Designing a minibinder against serine protease spb1

The target was serine protease spb1 from Bdellovibrio bacteriovorus.

Target sequence: MFKNFMLAAALMLASVTAAAEQSADCPLSFPGSELCATVEFAQAPNQNADSPFVLKVYDQTSTASVPALVDPAQLKVDLWMNMGHHGHGTSPVKIEKQEVGTFLISEAYFVMPGKWLIRVWINGEKSEMTVVVKP

Starting minibinder: DDTLSGYLYEFEAEIDGKEKIVSVIVRIRPGKTKWEAYIYVYDPGKDEPVLKFEAEADKKPTEEEAKKLFLEAFKKSQ

Computed backbone of the complex, before any changes:
């Protein structure tokens, strides 16, 4: 018995801007160093345990079809939560280089639910992205 | 839940005649008996601490004990 799922190709009108390209392809942008970083969680971050993630750093000037991973200078990473008029950090993360341009960020304790920022500095240039931690 | 990996205490403090916000984040690693304390001091409304300290505790600190950890760390830093 065949089940044929015919997904018709829909013409999608996407509103794409220069900022949307940075948001879609480059969640952590470092224009001064011409670098981009991405974050990938193996499991959804949670408030009860270490929520490690992989940080990858790419050269934005590369035209190669394969991503050009590069080692950033002076990498710093922390986690920040805004709470209206104030915010707070958490315990320091651990940064472990896996290979060129690939870093395991562990001991990442999101100690409460809500919207957190992953904050990254490369050569003193800061970029941030939001992560939602469910209750 | 006393199995949580961390807790936050936040309080105001006066340093050199100026109000500061102090955050004390405490955690205990799996299989350990010592609590780790991470103490951050902020100017109000700022997201970069002006002072950072680390401390240990034998048991989960109460809010009063977290204030004491801050005071002891700050005193040592002078």
């Amino acid at each position: 018995m065949f089940k044929n799922f015919m997904l018709a190709a829909a013409l999608m009108l996407a509103s794409v801007t220069a900022a949307a390209e940075q948001s879609a392809d480059c969640p952590l942008s470092f224009p001064g160093s011409e670098l981009c970083a991405t974050v990938e969680f193996a499991q959804a971050p949670n408030q009860n345990a270490d929520s490690p993630f992989v940080l990858k750093v790419y050269d934005q000037t590369s035209t190669a079809s394969v991503p050009a991973l590069v080692d950033p200078a002076q990498l710093k990473v922390d986690l920040w939560m805004n709470m209206g008029h104030h915010g707070h950090g958490t315990s320091p993360v651990k940064i472990e280089k896996q290979e060129v341009g690939t870093f395991l960020i562990s001991e990442a304790y999101f100690v409460m639910p809500g919207k957190w920022l992953i904050r990254v500095w490369i050569n003193g240039e800061k970029s941030e992205m939001t992560v939602v931690v469910k209750p | 839940d006393d199995t949580l990996s961390g807790y936050l205490y936040e309080f105001e403090a006066e340093i050199d005649g100026k109000e500061k916000i102090v955050s004390v984040i405490v955690r205990i690693r799996p299989g350990k008996t010592k609590w780790e304390a991470y103490i951050y001091v902020y100017d109000p409304g700022k997201d970069e601490p002006v002072l950072k300290f680390e401390a240990e505790a034998d048991k989960k600190p109460t809010e009063e004990e977290a204030k004491k950890l801050f005071l002891e760390a700050f005193k040592k830093s002078q």

All structures and changes in binding described here were computed, not measured.

In the first round, substituting the binder's Tyr38 to Ala made the predicted interaction much weaker than that of the starting design, the initial incumbent. From the third strand, the tyrosine had rested against the target's Ser91 and Pro92. The variant could not be placed reliably, probably because a methyl group cannot cover that loop as a ring does.

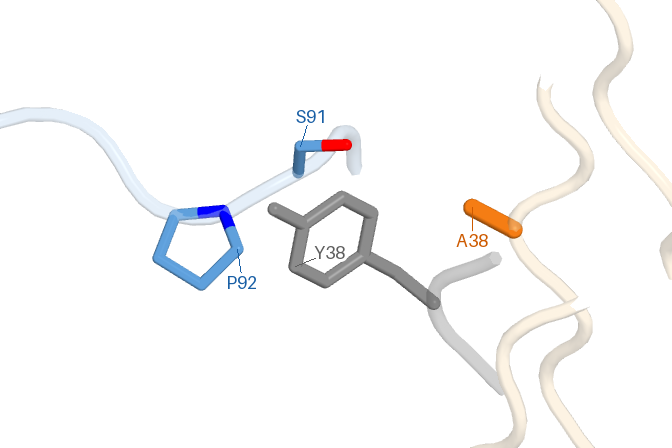
Tyr38 to Ala near target Ser91 and Pro92, with the old side chain gray, the new one orange and target residues blue. In every panel, a dashed line is a polar contact in that particular model; the text counts only contacts that most of the models share.

Following Arg27 to Tyr in the binder's second strand, predicted binding was sharply reduced. The arginine had lain against target Ser91 and Tyr109 and formed a salt bridge with Glu107. Tyrosine offered bulk without charge, and no dependable binding arrangement emerged.

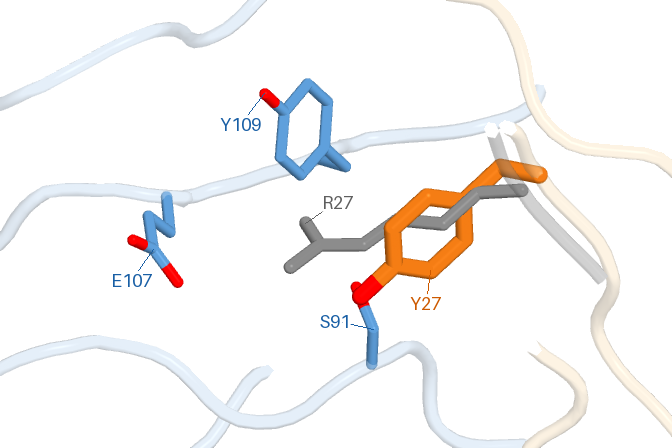
Arg27 to Tyr, overlaid on the earlier pose, with target Ser91, Glu107 and Tyr109.

Glu10 to Gly, in the binder's first strand, was computed to be unfavorable. The glutamate had packed against and hydrogen-bonded to target His86, whereas glycine only grazed the target. The binder shifted, its Ser23 and Tyr42 gaining hydrogen bonds to target His88 and the Gly89 backbone while its Ser5 left Tyr109. These new bonds apparently did not repay the losses.

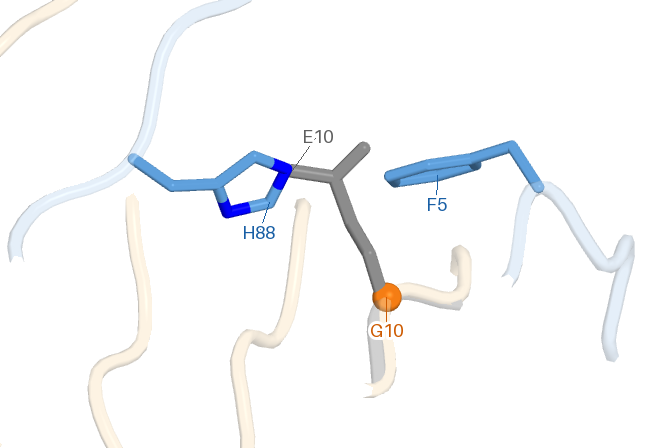
Glu10 to Gly, with the old binder overlaid on the new pose, and target Phe5 and His88.

For Tyr42 to Ile, in the binder's third strand, the predicted verdict was a loss. The tyrosine had packed against target Trp80, and the variant's placement was uncertain. Isoleucine is hydrophobic too, so a flat ring or its greater reach probably mattered.

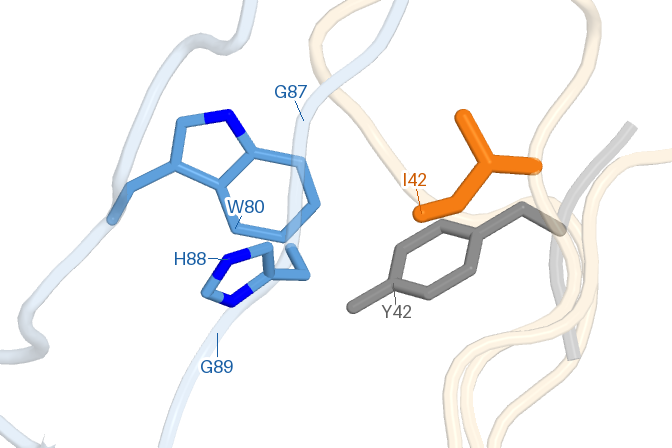
Tyr42 to Ile, with target Trp80, Gly87, His88 and Gly89.

With the binder's Arg27 changed to Lys, predicted binding moved steeply downward, and no reliable pose was found. Lysine kept the positive charge, so charge alone seemed insufficient. Arginine's longer reach and flat guanidinium group may have let it pair with target Glu107 while also lying against Ser91 and Tyr109, which would explain both results here.

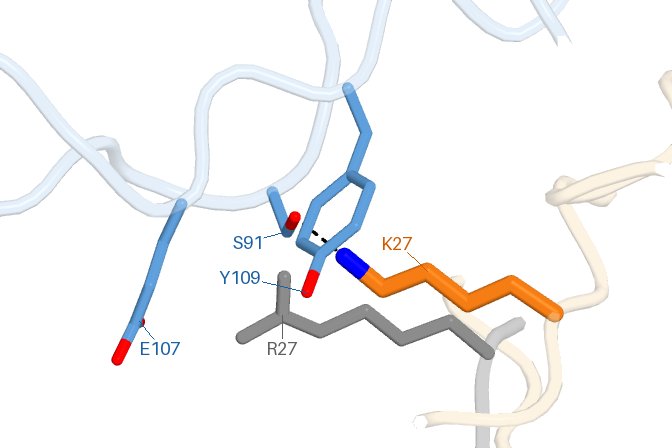
Arg27 to Lys, with target Ser91, Glu107 and Tyr109.

Arg29 to Leu, in a binder loop, likely made a tighter binder, according to the prediction. A salt bridge to target Glu107 gave way to packing against Glu107 and Tyr109. The binder's Ile25 also reached target Ser91, and its Arg27 gained a hydrogen bond to the Pro92 backbone. With Arg27 already pairing with Glu107, nonpolar contact may have been worth more than another charge. This variant became the incumbent.

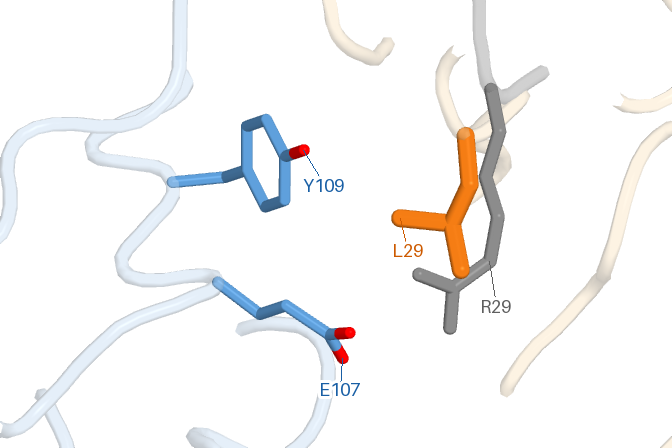
Arg29 to Leu, with target Glu107 and Tyr109.

Relative to that incumbent, Leu29 to Val made the modelled interaction much weaker. Valine kept no lasting hold on target Glu107 or Tyr109, and the contacts just gained by the binder's Ile25 and Arg27 disappeared. The position seemed to need length, which both leucine and arginine had supplied. Leu29 stayed.

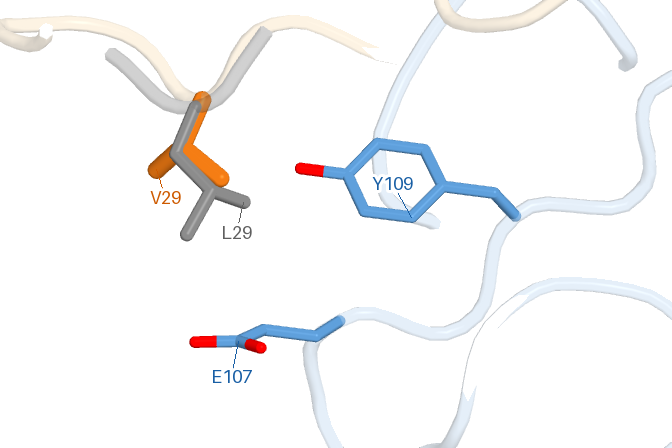
Leu29 to Val, with target Glu107 and Tyr109.

After Asp47 to Lys, in another binder loop, expected binding fell greatly. The aspartate had formed salt bridges with target Arg119 and Lys126 and packed against Trp80, while its backbone hydrogen-bonded to Arg119. The variant had no trustworthy pose, plausibly because the reversed charge turned attraction into repulsion.

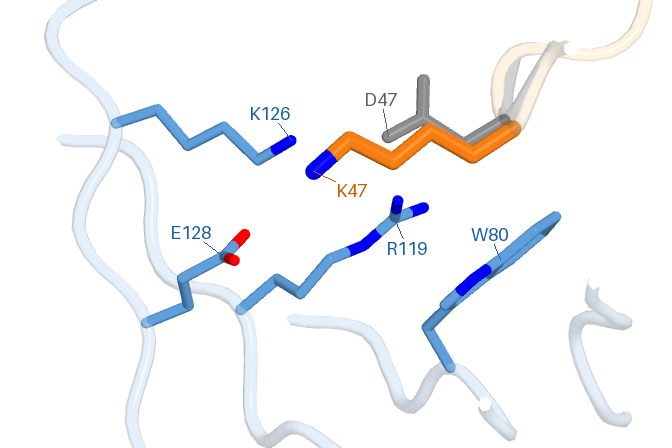
Asp47 to Lys, overlaid on the earlier pose, with target Trp80, Arg119, Lys126 and Glu128.

Tyr40 to Val, in the binder's third strand, was predicted to be strongly unfavorable. The tyrosine had hydrogen-bonded to the backbone of target Thr90. Valine has neither the hydroxyl nor the reach for that bond, which may be why the variant could not be positioned with confidence.

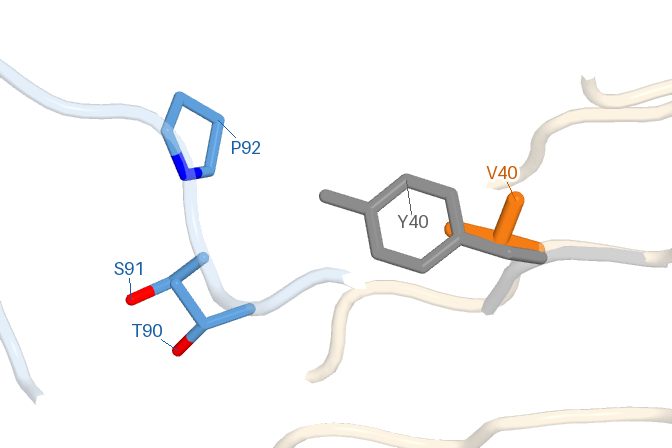
Tyr40 to Val, overlaid on the earlier pose, with target Thr90, Ser91 and Pro92.

The computed verdict on Gly6 to Ala, in the binder's first strand, was a gain. Glycine had only brushed target Val111, whereas alanine packed against Tyr109. The methyl group probably filled a small gap and may also have steadied the strand. Ala6 joined Leu29 in the incumbent.

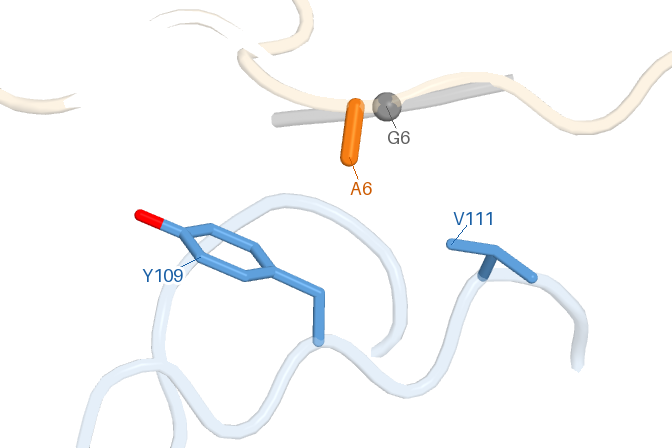
Gly6 to Ala, with target Tyr109 and Val111.

For the binder's Glu10 to Arg, the direction of predicted binding was sharply downward. The glutamate had hydrogen-bonded to target His86, and with arginine no convincing complex emerged. Together with the glycine result, this suggested a preference for an acidic hydrogen-bond acceptor beside the target's histidines.

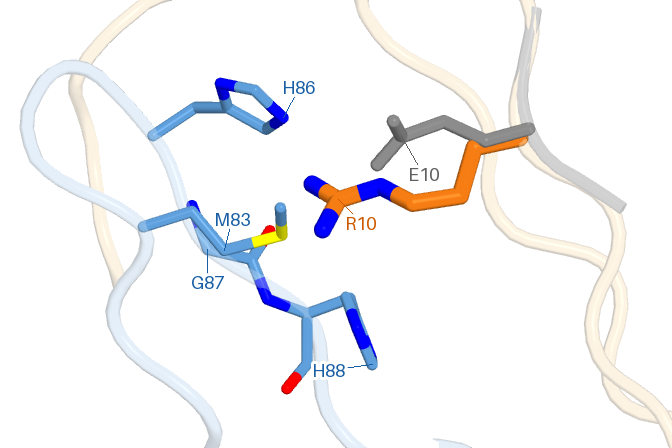
Glu10 to Arg, overlaid on the earlier pose, with target Met83, His86, Gly87 and His88.

Thr3 to Asp, in the binder's opening loop, likely left it neither tighter nor looser in the prediction. Neither residue made lasting contact with the target. A close approach of like charges, binder Asp47 and target Glu128, disappeared without evident benefit. Thr3 was retained.

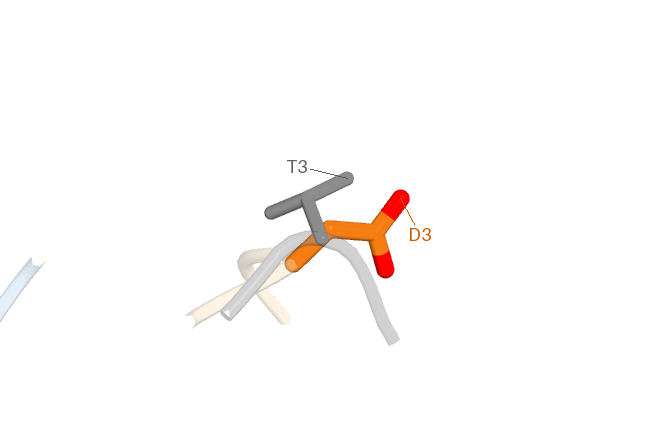
Thr3 to Asp, with no target residue near enough to be drawn.

Compared with the incumbent, Ile25 to Leu in the binder's second strand made the predicted interaction far weaker. Isoleucine had packed against target Thr90 and Ser91, whereas leucine met His88, Thr90 and Val111 in a shifted pose. The binder's Leu4 gained a backbone hydrogen bond with target Asn48, and Leu4 and Ala6 reached Val111. However, Ala6 left target Tyr109, and the binder's Arg27 lost its packing on Ser91 and its bond to Pro92. Since the two side chains are isomers, shape was the probable cause.

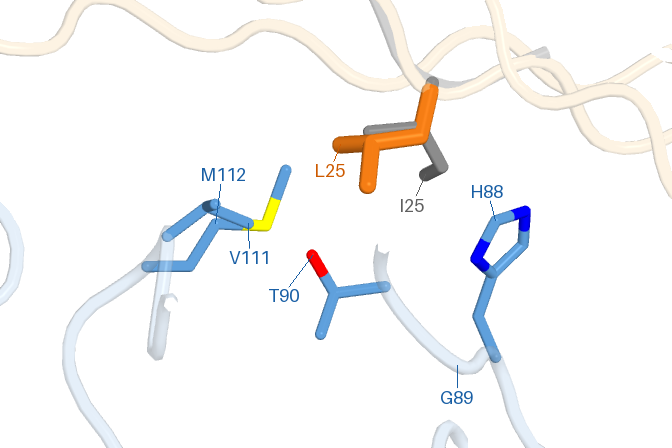
Ile25 to Leu, with the old binder overlaid on the new pose, and target His88, Gly89, Thr90, Val111 and Met112.

Following the binder's Ile25 to Gln, modelled binding was also greatly reduced. Glutamine still packed against target Thr90 and hydrogen-bonded to the backbones of Gly89 and Ser91, but no longer packed against Ser91. Those bonds may not have covered the cost of burying a polar group. Like leucine, glutamine also lacked isoleucine's branch next to the backbone.

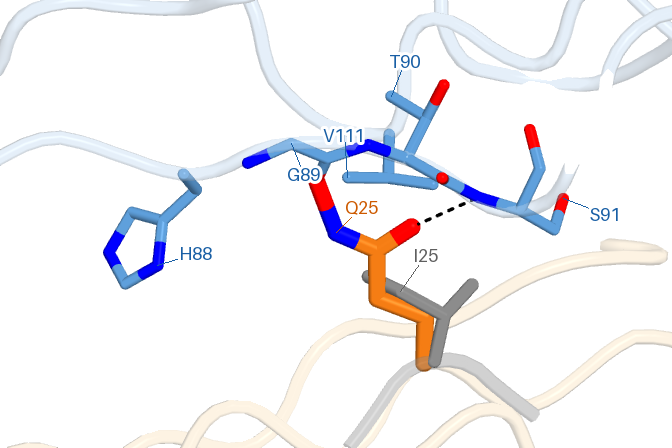
Ile25 to Gln, with target His88, Gly89, Thr90, Ser91 and Val111.

Pro30 to Asp, in a binder loop, had essentially no predicted effect. Proline had only skimmed target Tyr109, and aspartate made no persistent contact, so little seemed at stake. Binder Asp47 again lost its close approach to target Glu128, and the incumbent stood.

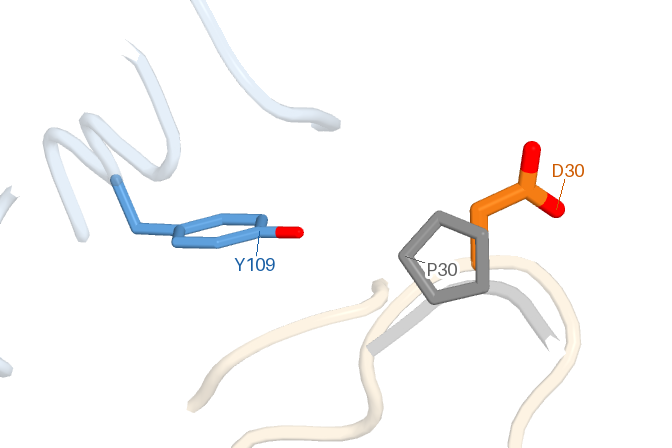
Pro30 to Asp, with target Tyr109.

For Ser5 to Pro, in the binder's opening loop, the predicted verdict was a gain. In the incumbent, serine had made only glancing contact with target Asn48 and Tyr109, whereas proline packed against both and against Ala49. Its ring probably added nonpolar surface while stiffening the loop. The substitution was kept.

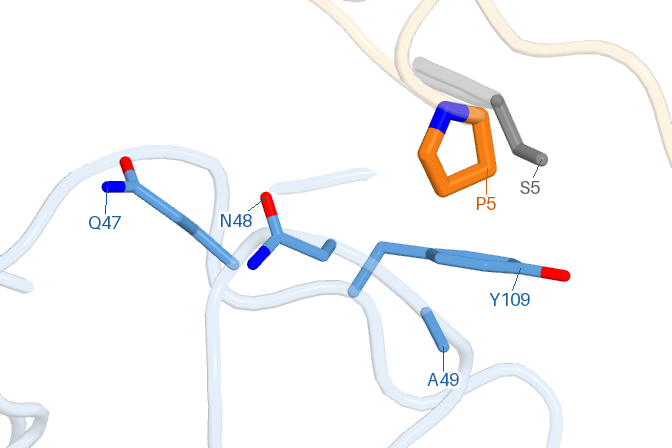
Ser5 to Pro, with target Gln47, Asn48, Ala49 and Tyr109.

The best design combined Ser5 to Pro, Gly6 to Ala and Arg29 to Leu. It was predicted to bind far better than the starting design, with a confidently modelled interface.

Final minibinder: DDTLPAYLYEFEAEIDGKEKIVSVIVRILPGKTKWEAYIYVYDPGKDEPVLKFEAEADKKPTEEEAKKLFLEAFKKSQ

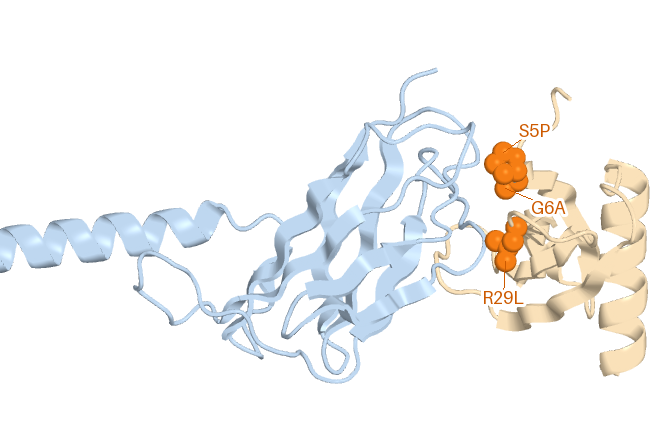
The whole final complex, with the target pale blue, the binder pale orange and side chains that differ from the start as orange spheres.

Overall, the predictions favored nonpolar packing around the target's Tyr109, supplied by proline at binder position 5, alanine at 6 and leucine at 29. Along the target loop from Thr90 to Pro92, they favored the binder's branched Ile25, the ring of Tyr38 and a backbone-seeking hydrogen bond from Tyr40, while its Tyr42 supplied a ring against target Trp80. Charged positions appeared equally selective: arginine at 27 for target Glu107, aspartate at 47 for Arg119 and Lys126, and glutamate at 10 for the histidines, where its partner in the final model was His88 instead of His86.

The predictions argued against shrinking the interface tyrosines or Leu29, reversing the charge at 10 or 47, and assuming that similar residues were interchangeable, as with lysine at 27 or leucine at 25. Aspartate at the peripheral positions 3 and 30 was tolerated but brought no predicted advantage.